# Nanobody design against a Paenibacillus leucine-rich repeat domain-containing protein

Target sequence: MKFKIKLLSLAFLGITAISISTAHAETTKLVEDPNLEVAIRDVLQKYSGDITVEDLEKLDTLYQTRKDIKVSSLKGLEYATNLYSLYFANNNISDVSPIANLPKLTKLALGSNKIKDISSLGALPSLTDLSVNHNDIEDVSVLSRSPKLQLLSINHNKIKDISKLGNLKDITFLNIEENQISDISSISSYKSLDRLMANDN

Starting nanobody (numbered sequentially along the chain, as is the target): QVQLVESGGGLVQAGGSLRLSCTASGRTLWDYIVAWFRQAPGKEREFLATVNWHDGRTYYMDSVKGRFTISRDKGKNTVYLQMDSLKPEDTAVYYCTAEDLILAWEEYWGQGTQVTVSS

Computed backbone of the complex, before any changes:
């Protein structure tokens, strides 16, 4: 669609011609990453037409369905308000802000990506299982806002300070291996902890 | 740690069938995705199919869809690849892989099993 059509619309019929042009001219794709779109279409079994907000609301589990492609962007998943589980390990993701406020998100796996900053995750009130291992994360203080965490894997990052995780009263599994952590005394307050992996710090 | 062992490869005539097995040991595959790959001499590894261990959902590449069937038997901790209507171009070493959906820091690979399809 060219802007010249808008000028012609003003010359001939004005509102009606403009409305017709704009109604047919532009469709904004909610999911811009074609590799994310492939995974969504495979899970929904929808291979034609646009991905709509209603489609995204149907997602309860989303994972990488094809091993020969890499997802780089989560944009569009802010509309996946019923998403319970997201599994996109071993991809090229760096920006987690699209999933920051998903109210039902319970299991999240983003290991082996390009993540440096998780501060945008916000408060994920339902989150119980988180893996962000093998990234470049330094600051995990946002995770104190996920009080239901039961499994946390943050190994192979650049973390120096885990005292800012806060009181994870329900945590049963913690992997902090391969970081730069010199003080693990805060872990003594984790009364539910069943397994700790802390080597190579 | 998960250890994977493939079996069931061999020599078969074109049009024939084989069933490959991939048995895991070390721990259960509860939250795993299991995949089959193959590699022909001088070629890149080619992804073929997946099964999600928990929910049984499968995916197939177009090159094998309709001819190959991936399945799992939870009681035997085993994933199968049923290969029907085999062609000489299916000749390759076939590998199974397992990736933990939550922890996903490692992919586990079997040693491979040779499939040779004669014309």
């Amino acid at each position: 669609m060219k802007f010249k059509i808008k000028l012609l619309s003003l010359a001939f019929l004005g509102i009606t011609a403009i409305s017709i042009s704009t109604a047919h001219a532009e469709t904004t794709k909610l999911v811009e990453d074609p590799n994310l779109e492939v995974a969504i279409r495979d899970v929904l079994q929808k291979y034609s037409g646009d991905i709509t907000v209603e489609d995204l609301e149907k997602l309860d589990t989303l994972y990488q369905t094809r091993k020969d492609i890499k997802v780089s962007s989560l944009k569009g998943l802010e509309y996946a308000t019923n998403l319970y589980s997201l599994y996109f390990a071993n991809n090229n993701i760096s920006d987690v802000s699209p999933i920051a406020n998903l109210p039902k998100l319970t299991k999240l796996a983003l290991g082996s990506n390009k993540i440096k900053d998780i501060s945008s995750l916000g408060a994920l009130p339902s989150l119980t299982d988180l893996s962000v291992n093998h990234n470049d994360i330094e600051d995990v203080s946002v995770l104190s806002r996920s009080p239901k965490l039961q499994l946390l894997s943050i190994n192979h990052n650049k973390i120096k300070d885990i005292s800012k995780l806060g009181n994870l009263k329900d945590i049963t599994f913690l992997n902090i291996e391969e970081n730069q952590i010199s003080d693990i005394s805060s872990i003594s307050s984790y009364k539910s902890l069943d397994r700790l992996m802390a080597n190579d710090n | 740690q998960v250890q994977l062992v493939e079996s069931g490869g061999g020599l078969v005539q074109a049009g024939g069938s084989l069933r490959l097995s991939c048995t895991a040991s070390g721990r259960t595959l509860w939250d795993y995705i299991v995949a089959w790959f193959r590699q022909a001499p001088g070629k890149e590894r080619e992804f073929l199919a997946t099964v999600n261990w928990h929910d049984g959902r499968t995916y197939y590449m177009d090159s094998v869809k309709g001819r190959f069937t991936i399945s799992r038997d939870k009681g035997k901790n085993t994933v199968y690849l049923q290969m029907d209507s085999l062609k000489p171009e299916d000749t390759a070493v076939y590998y199974c892989t397992a990736e933990d959906l939550i922890l996903a820091w490692e992919e586990y690979w079997g040693q491979g099993t040779q499939v040779t399809v004669s014309s």

All structures and binding effects described here were computed, and none of the binders was made or assayed.

## The CDR2 and CDR1 loops

In round 1, N52Y in CDR2 was predicted to increase affinity for the target. The starting nanobody could not be placed reliably, whereas the mutant adopted a pose with Tyr52 against target Tyr63. A broad aromatic ring plausibly offered that tyrosine more surface than asparagine could. This design became the running best.

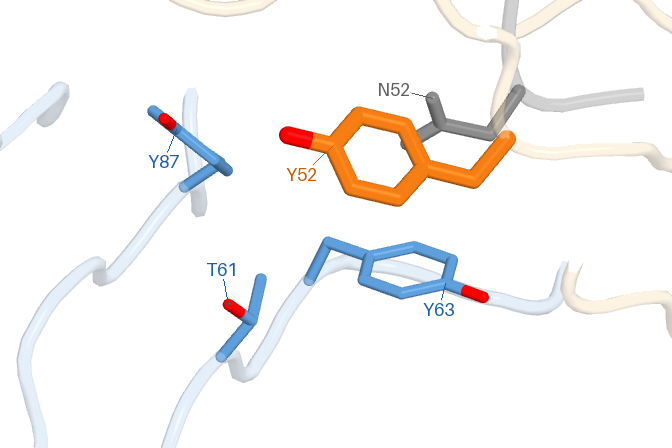
N52Y near target Thr61, Tyr63 and Tyr87, with the old side chain in gray, the new one in orange and target residues in blue. Here and below, any dashes link polar atoms that lie close in one sampled model; the text counts only contacts that most of the models share.

Round 2 introduced I33A in CDR1, giving a predicted binder equivalent to the running best. Ile33 had rested against target Tyr63, while alanine made no lasting contact. The pose shifted, and the binder lost salt bridges to target Asp60 and Lys67 but gained contacts with target Thr61 and Lys107. These changes may have offset one another, and Ile33 was retained.

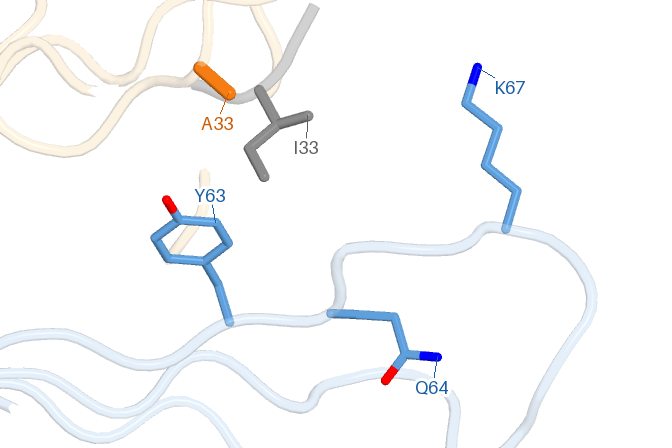
I33A beside target Tyr63, Gln64 and Lys67.

## The CDR3 loop

For L101R in round 3, predicted binding was far lower. Leu101 had lain against target Tyr87, and with arginine no dependable pose emerged. A long, charged side chain probably fitted poorly where a compact hydrocarbon had met the ring. The mutation was discarded.

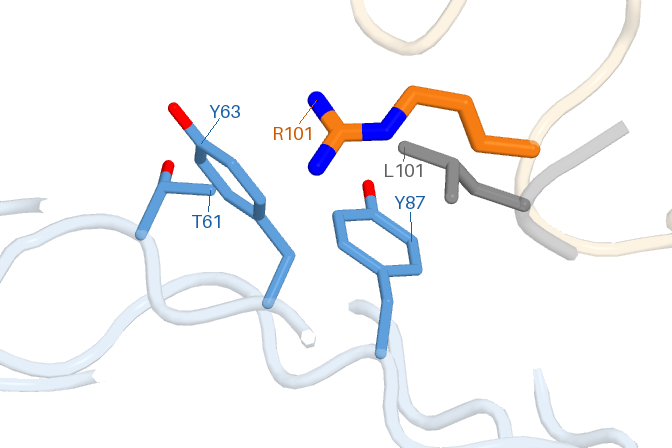
L101R with target Thr61, Tyr63 and Tyr87.

With L103H in round 4, predicted affinity stayed about the same. Leu103 had contacted the hydrophobic target residues Leu151 and Phe173, whereas histidine only grazed target Ser131, Leu151 and Ser153. Binder Ala104 settled against target Ala89, and binder Ile102 left target Lys107. The position appeared to tolerate a more polar residue, but leucine was kept.

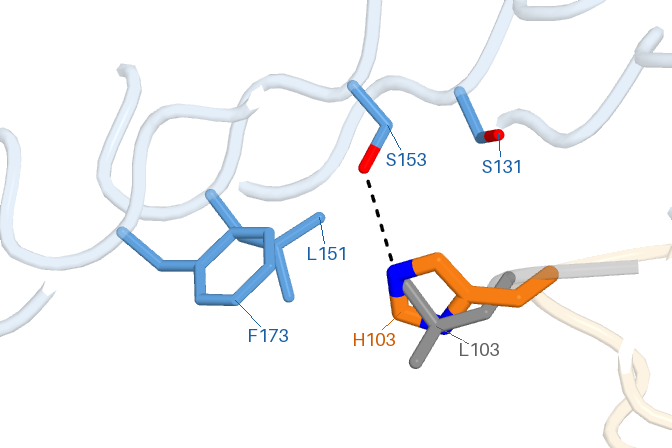
L103H among target Ser131, Leu151, Ser153 and Phe173.

In round 5, A104Y left the nanobody comparable to the running best in predicted binding. Alanine had just brushed target Ala89, while tyrosine reached a hydrogen bond with target Arg195. Binder Ile102 again lost its contact with target Lys107. The added bond brought no evident net benefit, and the mutation was not adopted.

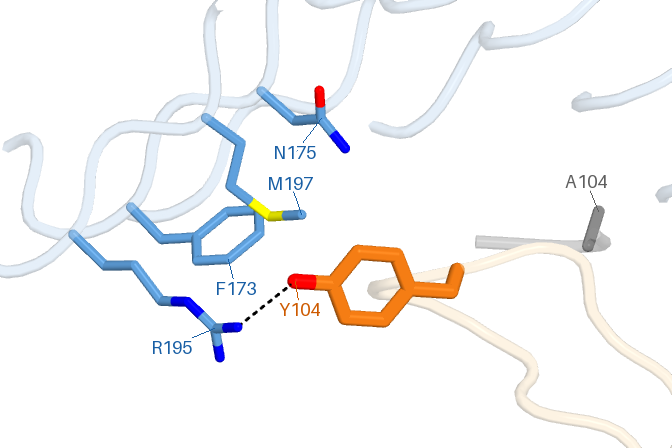
A104Y near target Phe173, Asn175, Arg195 and Met197, with the old binder superposed on the new pose.

For W105E in round 6, computed binding was higher. Tryptophan had leaned on target Phe173, whereas glutamate lay loosely among target Asn133, His134, Ser153, Asn155 and Asn175. Binder Leu103 also lost its contact with target Leu151. A carboxylate may have suited this polar patch better than a bulky indole, although such light contacts did not fully explain the gain. W105E joined N52Y in the running best.

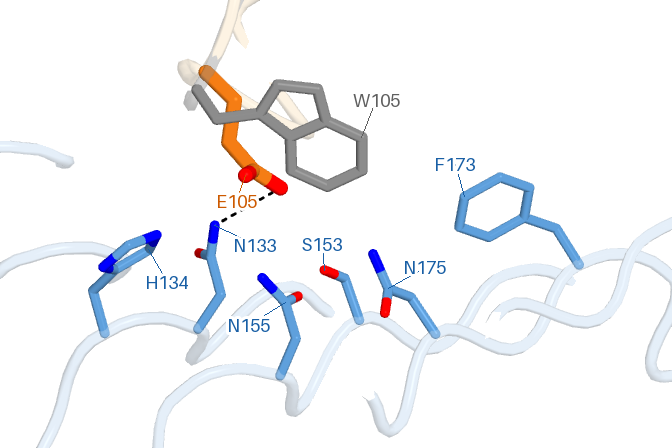
W105E with target Asn133, His134, Ser153, Asn155, Phe173 and Asn175.

## Around target Tyr63 and Tyr87

Round 7 tested Y52S, which was predicted to decrease affinity. In the running best, Tyr52 lay against both Thr61 and Tyr63 of the target, but serine kept only Tyr63. The pose moved, separating binder Ile33, Phe37 and Tyr59 from target Tyr63, Lys67 and Asp42, respectively. Serine was probably too small to hold this region in place, and it was rejected.

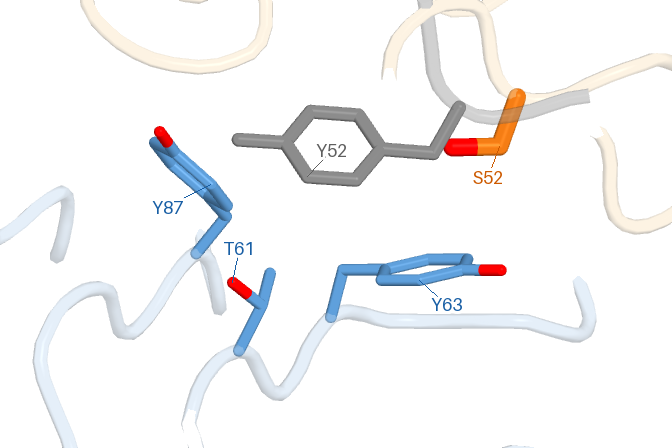
Y52S near target Thr61, Tyr63 and Tyr87.

Y52V, in round 8, made the nanobody a poorer predicted binder than the running best. Valine also retained target Tyr63 but not Thr61. Binder Ile33 lost target Tyr63, and binder Arg57 lost its salt bridge to target Asp60. Together with the asparagine and serine results, this suggested that the reach of the ring mattered more than hydrophobicity alone. Tyr52 stayed.

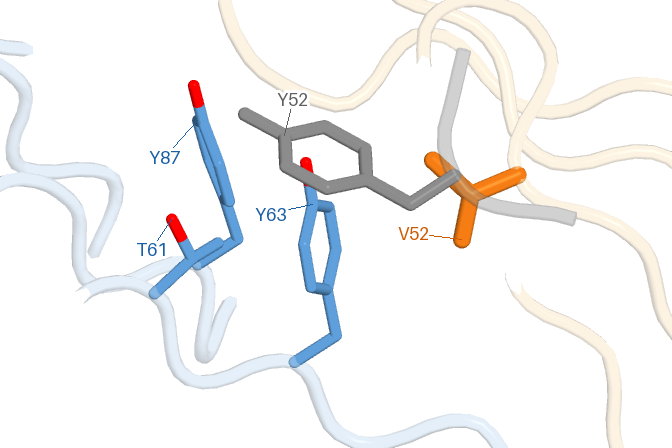
Y52V near target Thr61, Tyr63 and Tyr87.

For L101F in round 9, modelled binding was much lower. Replacing the leucine that met target Tyr87 again left the complex without a credible pose. Because phenylalanine is nonpolar, charge could not account for both results at this position. A snug site that excluded larger side chains would fit both, and Leu101 was preserved.

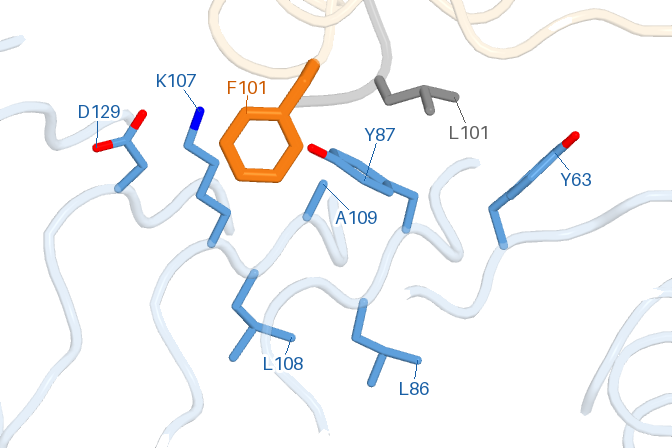
L101F with nearby target residues including Tyr63, Tyr87, Lys107 and Ala109.

## Charged contacts

With D31T in CDR1, round 10 gave a fall in expected affinity. Asp31 had formed a hydrogen bond with target Tyr87 and a salt bridge with target Lys107. The neutral, branched threonine sustained no target contact, which probably contributed to the decline. It was not carried forward.

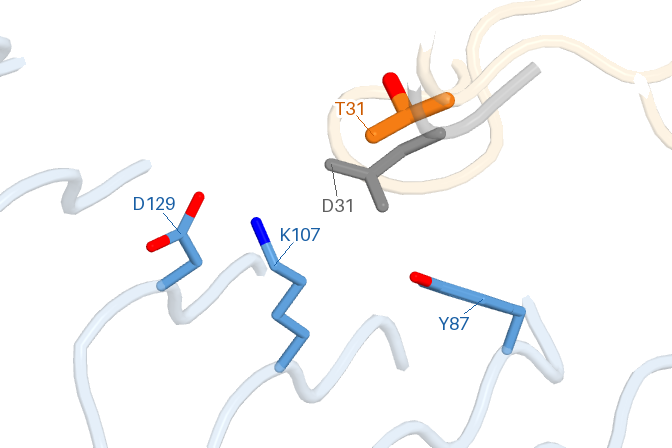
D31T beside target Tyr87, Lys107 and Asp129.

In round 11, D31Q yielded a predicted binder on a par with the running best. Glutamine gave up both of the aspartate's bonds but stayed in light contact with target Tyr87 and Lys107. Binder Ile102 meanwhile exchanged target Leu151 for Leu108, Ala109 and Asp129. The salt bridge thus seemed dispensable, perhaps because glutamine still reached the surface or because the new Ile102 contacts compensated. Asp31 remained.

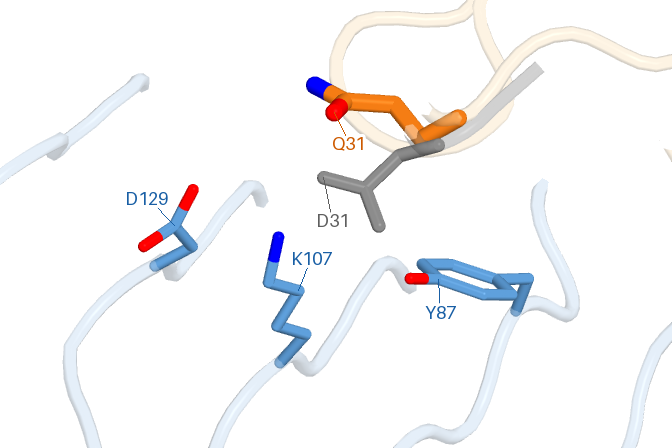
D31Q beside target Tyr87, Lys107 and Asp129.

For R57N in CDR2, tested in round 12, predicted binding was steady. Arginine had made a salt bridge with target Asp60 and a hydrogen bond to the backbone of target Thr61. Asparagine bonded instead to the backbone of target Val43, while binder Phe37 lost contact with target Lys67. A neutral hydrogen-bonding residue apparently sufficed, but the running best kept arginine.

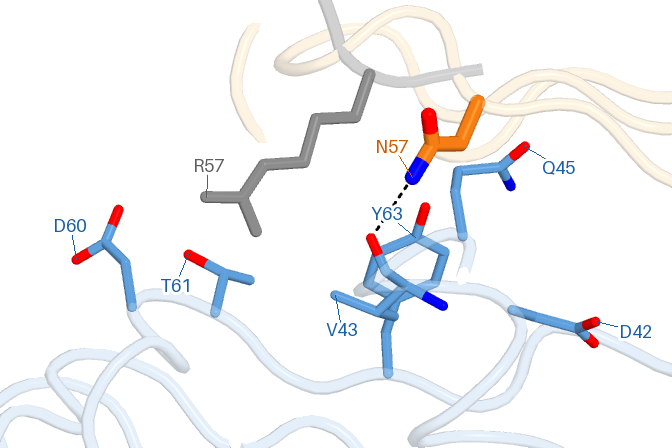
R57N with nearby target residues including Val43, Asp60 and Thr61.

In round 13, E107R in CDR3 was predicted to reduce affinity. Binder Glu107 had formed a salt bridge with target Lys67, whereas arginine found no stable partner. The reversal removed an attraction and may have introduced repulsion from the lysine. Glutamate was retained.

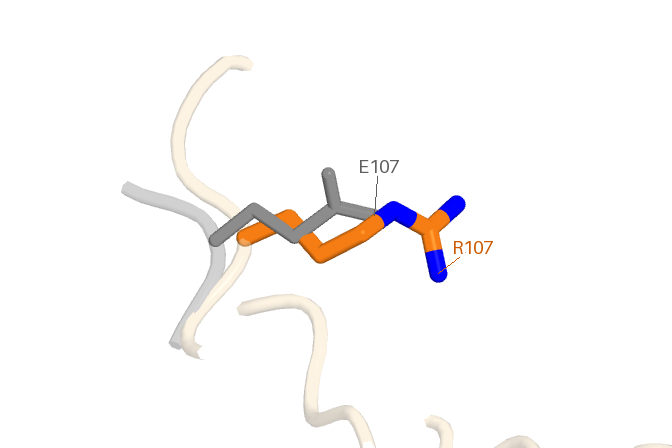
E107R, with the old binder superposed on the new pose and no target residue close enough to be drawn.

## Near target Ala89 and the Asp42 region

A104L, in round 14, produced a weaker predicted binder than the running best. Alanine had only skimmed target Ala89 and Asn90, while leucine pressed against target Ala89 and Gly111. Binder Ile102 and Leu103 gained contacts with target Asp129 and Leu151, respectively, but binder Phe37 lost target Lys67, and binder Tyr59 lost target Asp42 and Arg66. Size alone was an unlikely cause, since tyrosine had been tolerated in an earlier design. The contacts left the reason uncertain, and Ala104 stayed.

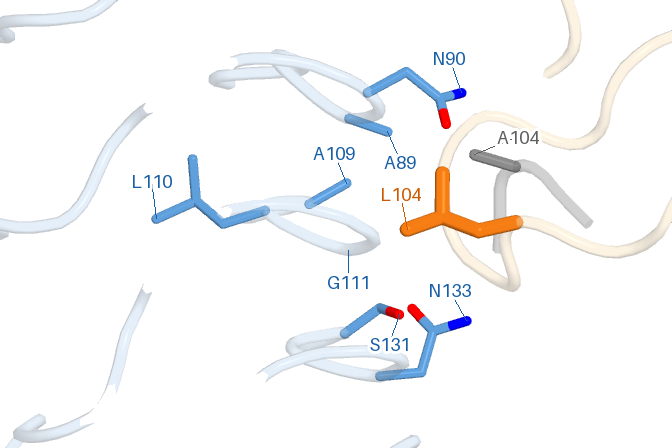
A104L with nearby target residues including Ala89, Asn90 and Gly111.

For Y59A in CDR2, tested in round 15, predicted binding was far higher. Tyrosine had contacted target Asp42 and Arg66 and hydrogen-bonded to the latter. Alanine kept Asp42 and met target Thr65, while binder Glu105, in CDR3, gained a hydrogen bond to target His134. Removing the ring may have let the nanobody seat more comfortably across the whole surface. Y59A was added to the running best.

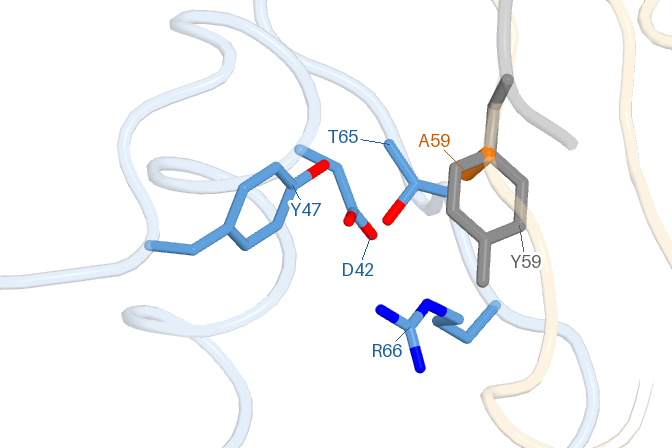
Y59A among target Asp42, Tyr47, Thr65 and Arg66.

With R57D in round 16, predicted affinity dropped sharply. The arginine's salt bridge to target Asp60 disappeared, and the nanobody took a different pose, in which Asp57 lay against target Tyr84 and Lys107, making a hydrogen bond and a salt bridge, respectively. Since asparagine had been tolerated earlier, repulsion from target Asp60 was a likelier cause than loss of the original bridge alone. The mutation was discarded.

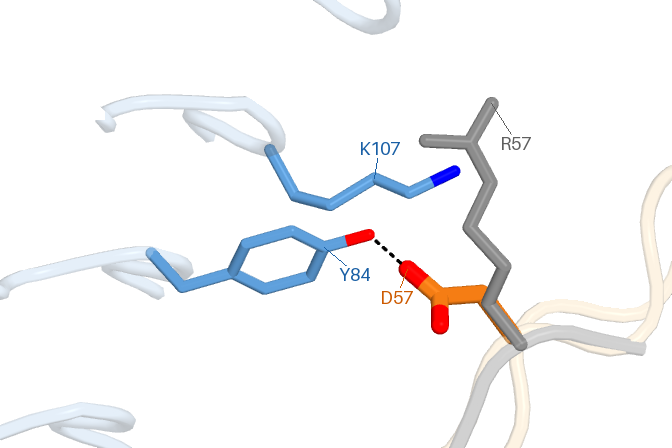
R57D with target Tyr84 and Lys107, with the old binder superposed on the new pose.

## The resulting interface

The best design overall carried N52Y, W105E and Y59A. It was predicted to bind far better than the starting nanobody, and its interface was modelled with confidence.

Final nanobody: QVQLVESGGGLVQAGGSLRLSCTASGRTLWDYIVAWFRQAPGKEREFLATVYWHDGRTAYMDSVKGRFTISRDKGKNTVYLQMDSLKPEDTAVYYCTAEDLILAEEEYWGQGTQVTVSS

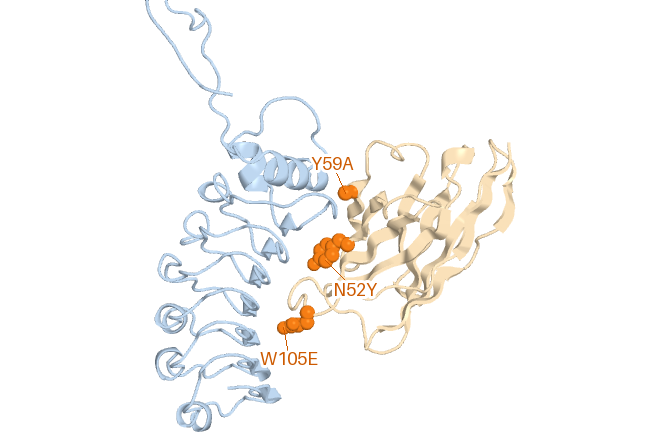
The final complex, with the target in pale blue, the binder in pale orange and the side chains that differ from the start as orange spheres.

The predictions favored nonpolar contact with two target tyrosines. Target Tyr63 was covered by binder Ile33 and Tyr52, and target Tyr87 by binder Leu101 and Ile102. Position 52 did best with an aromatic ring, and position 101 with leucine. Binder Ile102 and Leu103 also met target Leu151 and hydrogen-bonded through their backbones to target Ser131 and Asn133, respectively.

Around this core, the models favored acidic partners for the target's lysines and polar patch. Target Lys67 paired with binder Glu99 and Glu107 and was flanked by binder Ala35, Phe37 and Phe47, although of these only position 107 was varied. Binder Asp31 paired with target Lys107, and binder Glu105 hydrogen-bonded to target Asn133, His134 and Asn155. Near target Asp42 and Thr65, a small alanine was strongly preferred to tyrosine at binder position 59, while position 57 accepted arginine or asparagine.

The predictions argued against small residues at binder position 52, arginine or phenylalanine at 101, threonine at 31 and leucine at 104. They also disfavored placing like charges together, whether an acid near target Asp60 or a base near target Lys67.